Engineer: A leucine near the end of one target helix meets both a loop and a helix of this 65-residue minibinder. The target is a bacterial Fis family transcriptional regulator.

Target sequence: MSERHLPPHEVVRAWRQRQLPHPSPPALLDLFERGFQALWRRGRSALGEVTLVVILERVLQRVVQAHPHLSALAVTSEGLRFEGLHPVVAELDPERLEESLVVLVEEWLRVLGALTGEVLSAALREELLAVERPAVEGTRHPR

Starting binder: SDDEDEEEFRELLAFLRALKQAGLMDDEEVMEVIREFQRARRRGRRAARAAFVRFVRRALRRVFR

Structure prediction before any mutation:
Amino acid sequence: MSERHLPPHEVVRAWRQRQLPHPSPPALLDLFERGFQALWRRGRSALGEVTLVVILERVLQRVVQAHPHLSALAVTSEGLRFEGLHPVVAELDPERLEESLVVLVEEWLRVLGALTGEVLSAALREELLAVERPAVEGTRHPR
Amino acid sequence: SDDEDEEEFRELLAFLRALKQAGLMDDEEVMEVIREFQRARRRGRRAARAAFVRFVRRALRRVFR
């Protein structure tokens, strides 16, 4: 697959284009939460938790400067936690929300790529591209 | 425990390997970081973790400038 050498913005664009074009804000958060978790697990297996926490804290700090609502996200030893964003997501412009999450994923991939000489980049991109859109809303059995 | 200290050391080695592959560190720099971490580890787990975190932050300055 030729996508292993694509720059982060093209990888995220390709990933996003495989999803529903106009997800509800909760579906958008679920998609990106699952994407971040896949990237977290792959990065942790290669670089370790201490390294990833420090890196992600710095990446989030930089992105928050332009996208302040992302300060509601929390970096933990288990990855990026989205719980703080859910209560306010309906008040956010869906396009601005998506833009901010795309920027965050792009920066995450860019920084990890730079720090590893792009050695890990192909594996990270494959993990992201494998994340499927959420199941059609209403298909999960509630309870 | 000593298991947590060994895991942190393996994490440091994995990160150093990545930085060397990226051309961001040479062998002498890698060895100096290892020595620094091992000195900190003799002082305790908290000191070792602090040394590791400081090193990762230092490496990040090369990416964010």

Analyst: That is target L115, which touches binder L24, L60 and V63. Binder helices 1 and 3 supply most of the interface. All structures and outcomes here are computed, and none has been checked by experiment.

Engineer: What would you expect A18G in helix 1 and A59V in helix 3 to do to binding?

Analyst: Probably weaken it greatly. Binder A18 rests against target T116 and binder A59 grazes target L115, but the mutant has no reliable placement. Glycine may cost both packing and helix stability, though neither replacement is isolated.

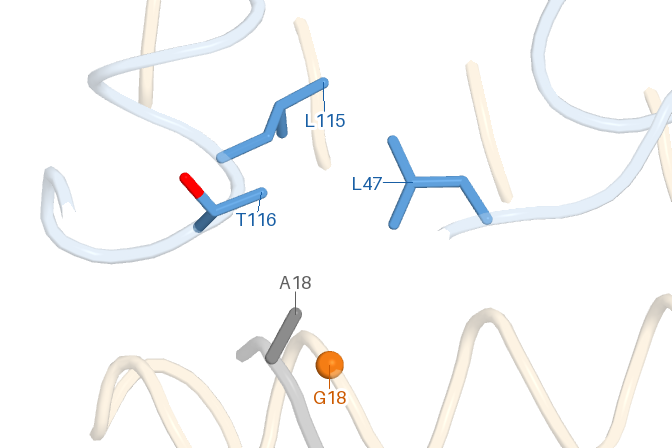
Binder A18G near target L47, L115 and T116, with the old side chain gray, the new one orange and target residues blue. These views use one predicted model apiece and draw its polar contacts as dashes; the description keeps to bonds found in a majority of the models.

Engineer: Does D3E, early in helix 1, make the binder stickier?

Analyst: Yes, it is predicted to be stickier, and this mutant becomes the baseline. Neither aspartate nor the longer glutamate keeps in touch with the target, so contacts do not explain the gain.

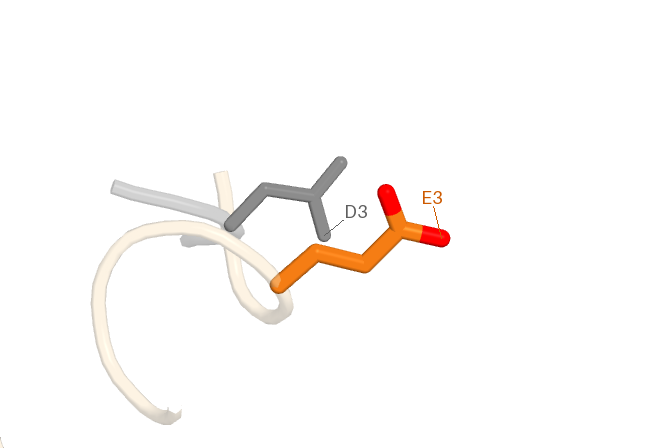
Binder D3E, with no target residue near enough to draw.

Engineer: Is F15L in helix 1, with F64S in the tail, bad news for binding?

Analyst: Yes, predicted binding suffers badly. Leucine keeps the contact with target T51. Binder F64 lies against target R58, V59, R62 and V111, whereas serine only brushes R62, and binder L24 and L60 both leave target L115. Losing the large ring plausibly matters, but F15L may contribute.

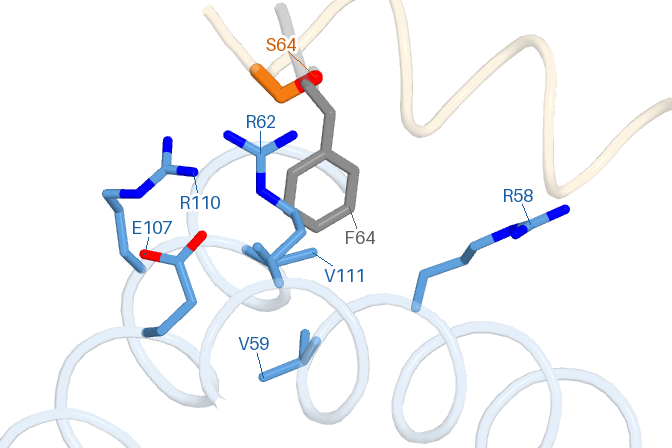
Binder F64S near target R58, V59, R62 and V111.

Engineer: Is it true that A22V in helix 1 and R65V at the C-terminus would leave binding unaffected?

Analyst: No, modelled binding drops sharply. Binder A22 sits against target T116, and binder R65 skims target R62. The mutant docks without confidence, so crowding by valine at position 22 is only a guess.

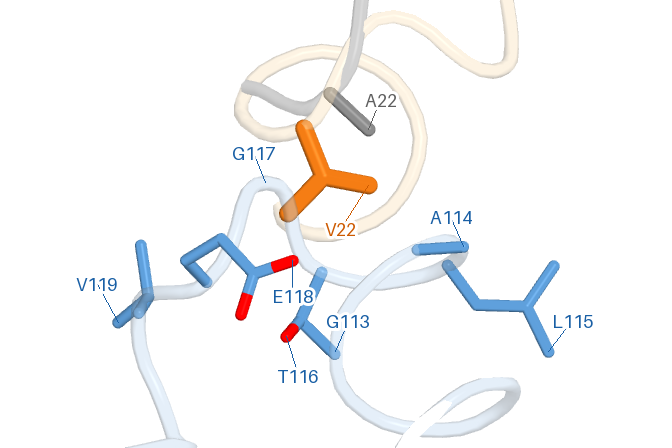
Binder A22V, overlaid on the baseline pose, near target L115, T116 and V119.

Engineer: What is the expected outcome of the loop replacements L24V and F64M?

Analyst: Probably much diminished binding. Methionine reaches the same target residues as phenylalanine, but the shorter valine loses target L115. Binder L60 also leaves that leucine as binder L19 meets it, and binder V63 loses target V111. Either lost reach or the missing ring could be responsible.

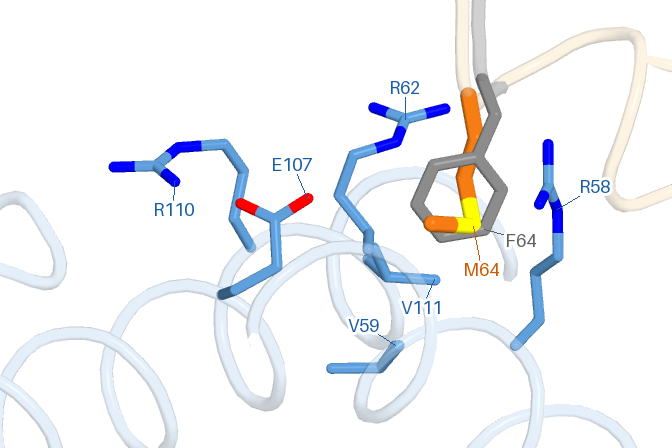
Binder F64M near target R58, V59, R62 and V111.

Engineer: What would you expect L60Q, in helix 3, to do?

Analyst: Probably weaken binding severely. Binder L60 nestles among target V54, I55, R58 and L115, and with glutamine no convincing pose emerges. This largely nonpolar patch likely offers an amide little in return for the water it must shed.

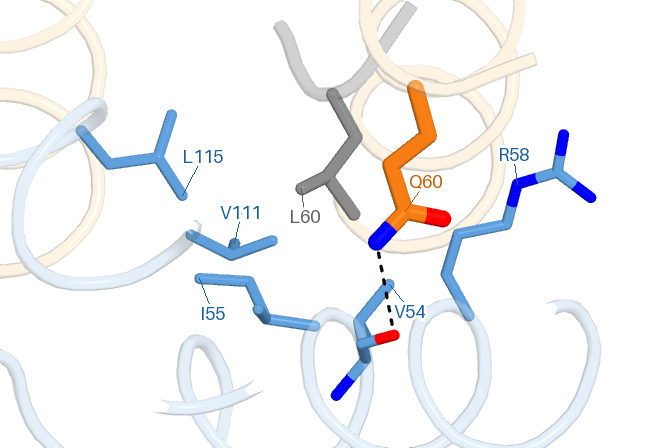
Binder L60Q near target V54, I55, R58 and L115.

Engineer: Do E11L in helix 1 and R49Y in helix 3 make the binder stickier?

Analyst: No, far less sticky in the prediction. Binder E11 leans on target G48, and binder R49 on target V50. With both charged side chains swapped for more hydrophobic ones, the placement is too uncertain to show why it fares poorly.

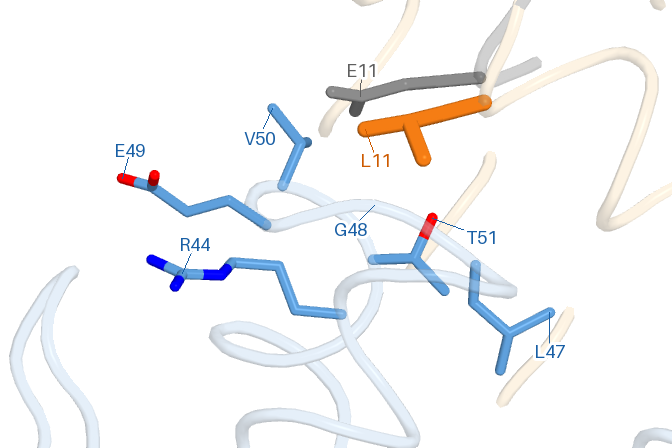
Binder E11L, overlaid on the baseline pose, near target G48, E49 and V50.

Engineer: Are R49L and L60K, both in helix 3, bad news?

Analyst: Yes, computed binding suffers heavily. Binder R49 normally meets target V50, and binder L60 the patch around target I55, but this mutant has no dependable pose. Burying lysine's charge is probably costly, consistent with L60Q, although R49L is not tested alone.

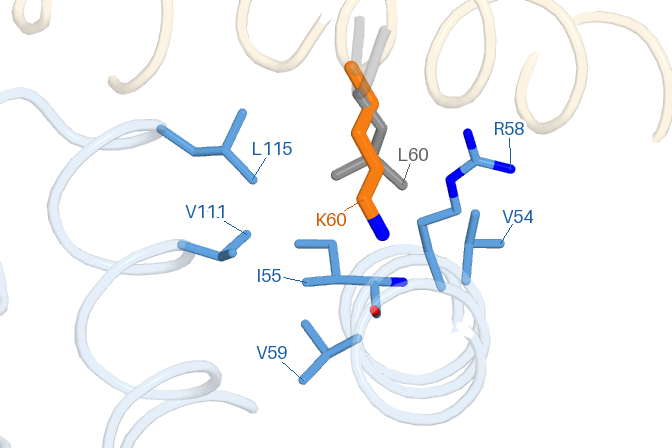
Binder L60K, overlaid on the baseline pose, near target V54, I55, R58 and L115.

Engineer: Would putting glycine in both interface helices, with A18G and A59G, leave binding unaffected?

Analyst: No, predicted binding falls steeply. Binder positions 18 and 22 lose target T116, while position 59 has no lasting contact either way. Target L115 trades binder L24 and L60 for F15 and L19. The glycines may loosen the helices and shift their fit.

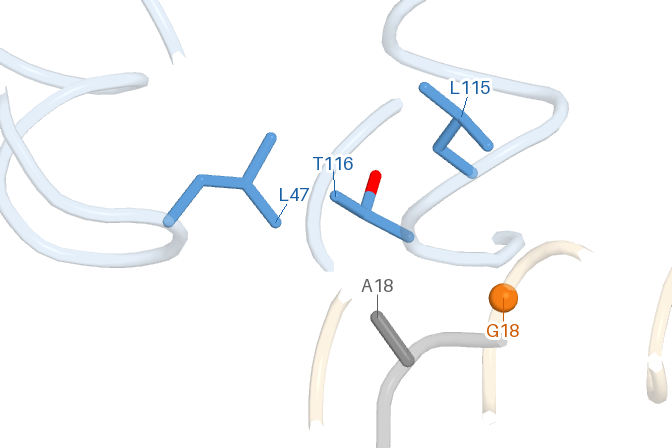
Binder A18G near target L47, L115 and T116.

Engineer: What is the expected outcome of V53A in helix 3 with F64R?

Analyst: Probably much poorer binding. Binder V53 touches target V54, and binder F64 lies by target R58 and R62. The mutant cannot be placed reliably. Alanine offers less packing surface, and the new arginine may be repelled by the target's arginines.

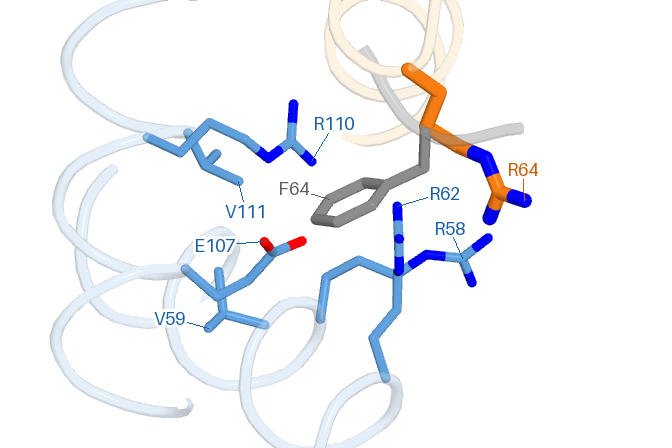
Binder F64R, overlaid on the baseline pose, near target R58, R62 and V111.

Engineer: What would you expect from A18R together with V53A?

Analyst: Probably far weaker binding. The original residues meet target T116 and V54, respectively, and the mutant lacks a trustworthy pose. A charge at binder position 18 may suit its mostly nonpolar surroundings poorly, but V53A could also account for the drop.

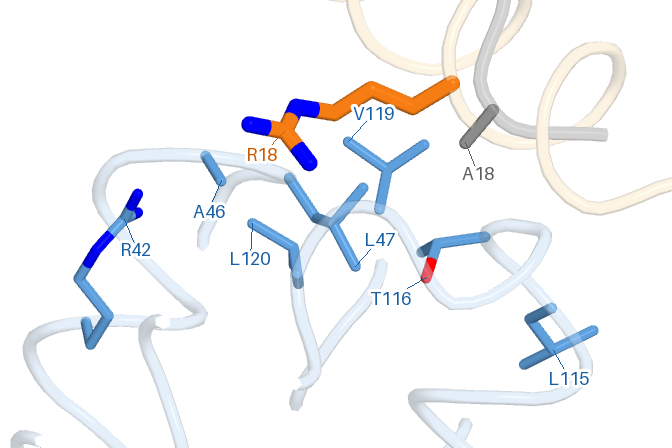
Binder A18R, overlaid on the baseline pose, near target L47, T116 and V119.

Engineer: Does V56T, in helix 3, make the binder stickier?

Analyst: No, it is predicted to be much less sticky. Both side chains touch target V54, so contacts alone do not explain it. Threonine has nearly valine's shape with a hydroxyl in place of a methyl, which suggests a cost for burying a polar group.

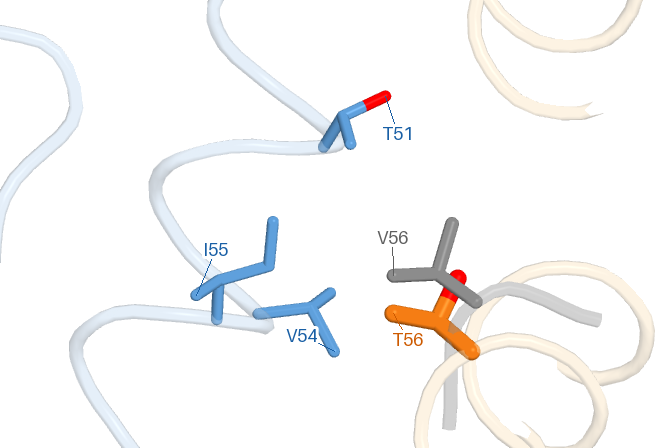
Binder V56T near target T51, V54 and I55.

Engineer: Are E11N and A18L, both in helix 1, bad news?

Analyst: No, good news: predicted binding rises greatly, and both join the baseline. Where alanine reaches only target T116, leucine also meets target L47 and V119. Binder position 11 goes from resting on target G48 to brushing it and L47, and binder L19 takes over from L60 at target L115. Leucine plausibly fills nonpolar space, but the credit cannot be divided between the replacements.

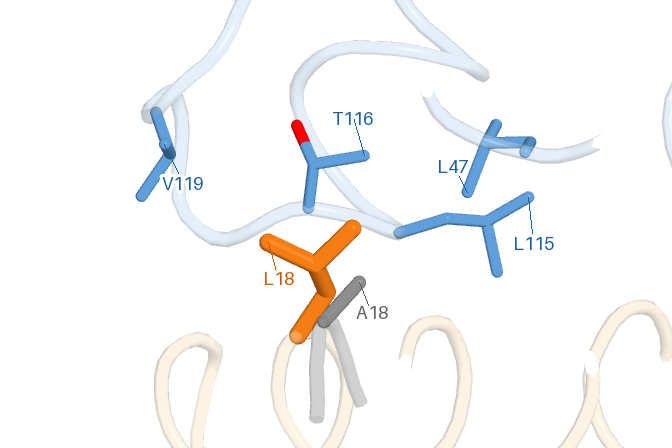
Binder A18L near target L47, T116 and V119.

Engineer: Is it true that the neighbouring L19W would leave binding unaffected?

Analyst: No, computed binding drops a long way. Tryptophan keeps leucine's contact with target L115 and adds a hydrogen bond to its backbone, while binder L60 regains that residue. These gains do not explain the loss, though the bulky ring may strain the fit.

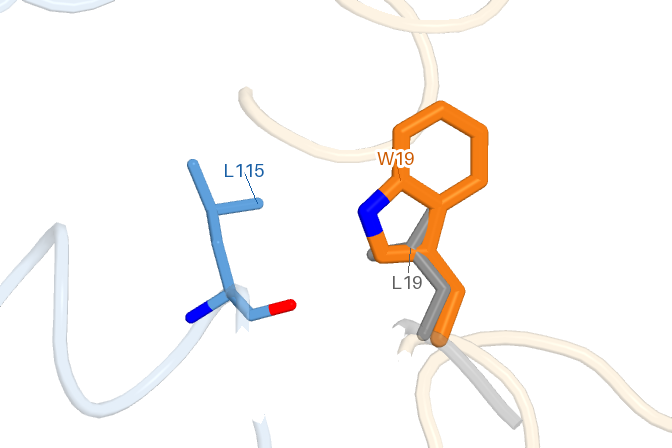
Binder L19W near target L115.

Engineer: What is the expected outcome of R49K with L60F?

Analyst: Probably greatly diminished binding. Lysine still meets target V50. Phenylalanine leaves target V54 and extends to V59, R62 and V111, while binder F64 loses target R58 and V59, and binder V63 loses target V111. The new ring seems to compete with its neighbours, although R49K may share the blame.

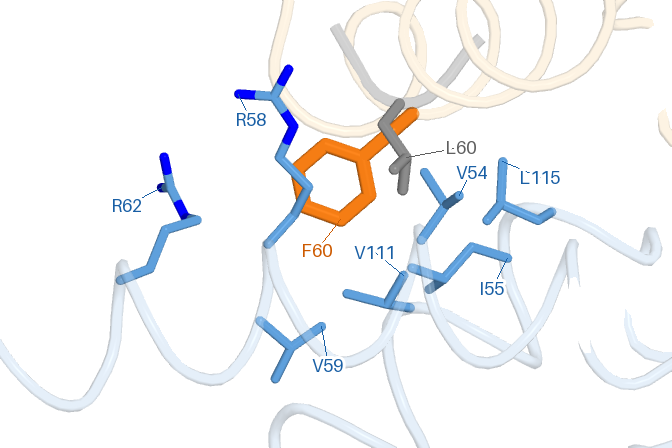
Binder L60F near target I55, R58, V59, R62 and V111.

Engineer: What would you expect A14T in helix 1 and F64Y to do to binding?

Analyst: Probably strengthen it, and both enter the baseline. Binder position 14 just grazes target A46 before and after. Tyrosine keeps target R58, R62 and V111, gives up V59, and hydrogen bonds to target E107. Keeping the ring while offering a hydroxyl to that carboxylate is a plausible reason, though A14T may contribute.

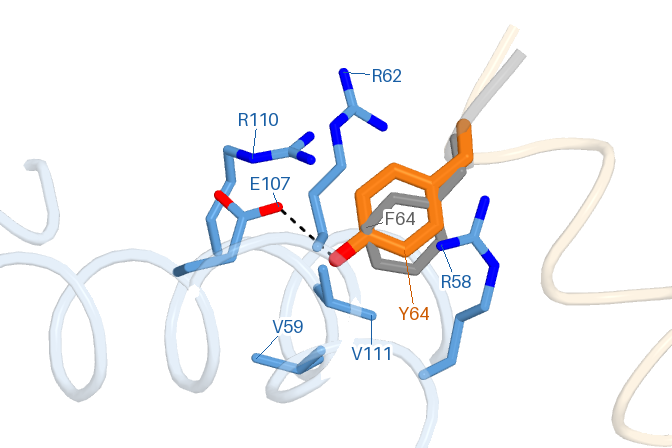
Binder F64Y near target R58, R62, E107 and V111.

Engineer: Does Q21H, late in helix 1, make the binder stickier?

Analyst: No, it is modelled as about equally sticky, so the baseline keeps Q21. Glutamine skims target V119, whereas histidine settles against target G117 and V119. Binder N11 loses the packing it now has against target L47, perhaps offsetting that gain.

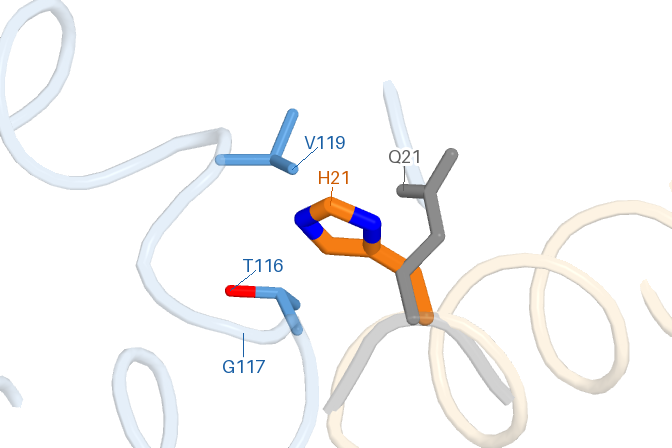
Binder Q21H near target T116, G117 and V119.

Engineer: Is Q21H bad news when paired with E8L, earlier in the same helix?

Analyst: No, the prediction is neutral, and neither is kept. Binder position 8 has no stable target contact either way, and histidine here only brushes target T116, G117 and V119. Binder F52 gains target T51 as binder R49 loses target V50.

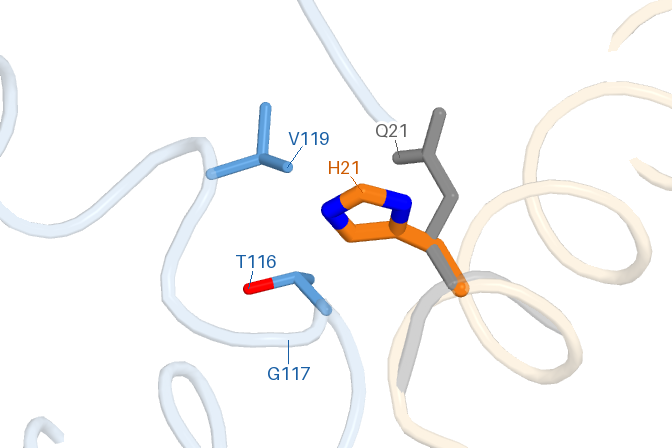
Binder Q21H in the mutant with E8L, near target T116, G117 and V119.

Engineer: Would F15I in helix 1 and V63I in helix 3 leave binding unaffected?

Analyst: No, predicted binding drops sharply. Binder position 15 keeps target T51 but trades target L115 for L47, while binder position 63 keeps target V111, A114 and L115. Binder L24 also loses target L115, and binder V56 loses target T51. Removing the ring may unsettle the packing, but extra bulk at position 63 could too.

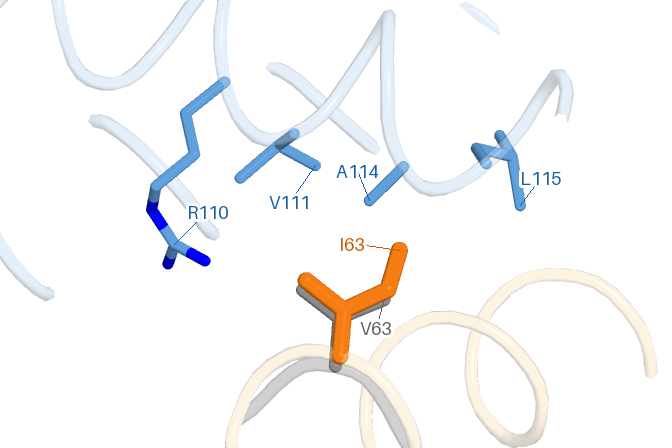
Binder V63I near target V111, A114 and L115.

Engineer: Which design comes out best, and what does this target want from a binder?

Analyst: The best carries D3E, E11N, A14T, A18L and F64Y. It is predicted to bind far better than the starting binder, with a confidently modelled interface.

Its sequence is: SDEEDEEEFRNLLTFLRLLKQAGLMDDEEVMEVIREFQRARRRGRRAARAAFVRFVRRALRRVYR

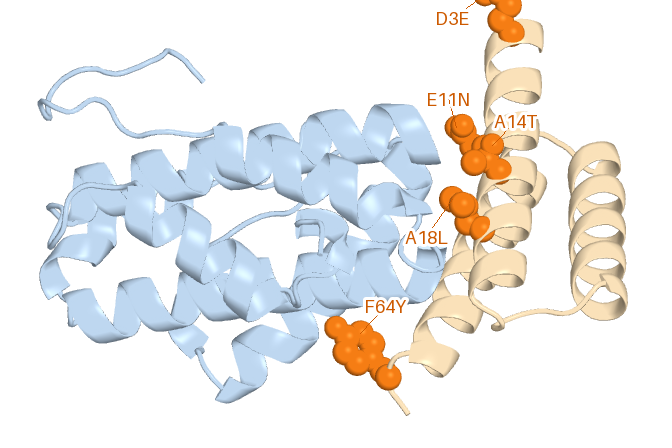
The final complex, with the target pale blue, the binder pale orange and side chains that differ from the start as orange spheres.

Analyst: The predictions favor a closely fitted, mostly nonpolar face. In helix 3, binder R49, F52, V53, V56 and L60 run along the target helix from V50 to R58. The clearest evidence is for valine at 56 and leucine at 60, where a lone polar replacement is very costly. Binder F15, L19, L24 and V63 surround target L115, and leucine at 19 fares far better than tryptophan.

On the evidence of paired replacements, they also favor leucine at binder position 18, against target T116 and V119, together with asparagine at 11 beside target L47. Binder position 64 appears to want an aromatic ring by target R58 and R62, preferably tyrosine, which can hydrogen bond to target E107.

They argue against glycine in the interface helices, positive charge at binder positions 18, 60 or 64, and extra bulk at 19 or 60, though much of that also rests on pairs. Added contacts alone do not ensure better predicted binding.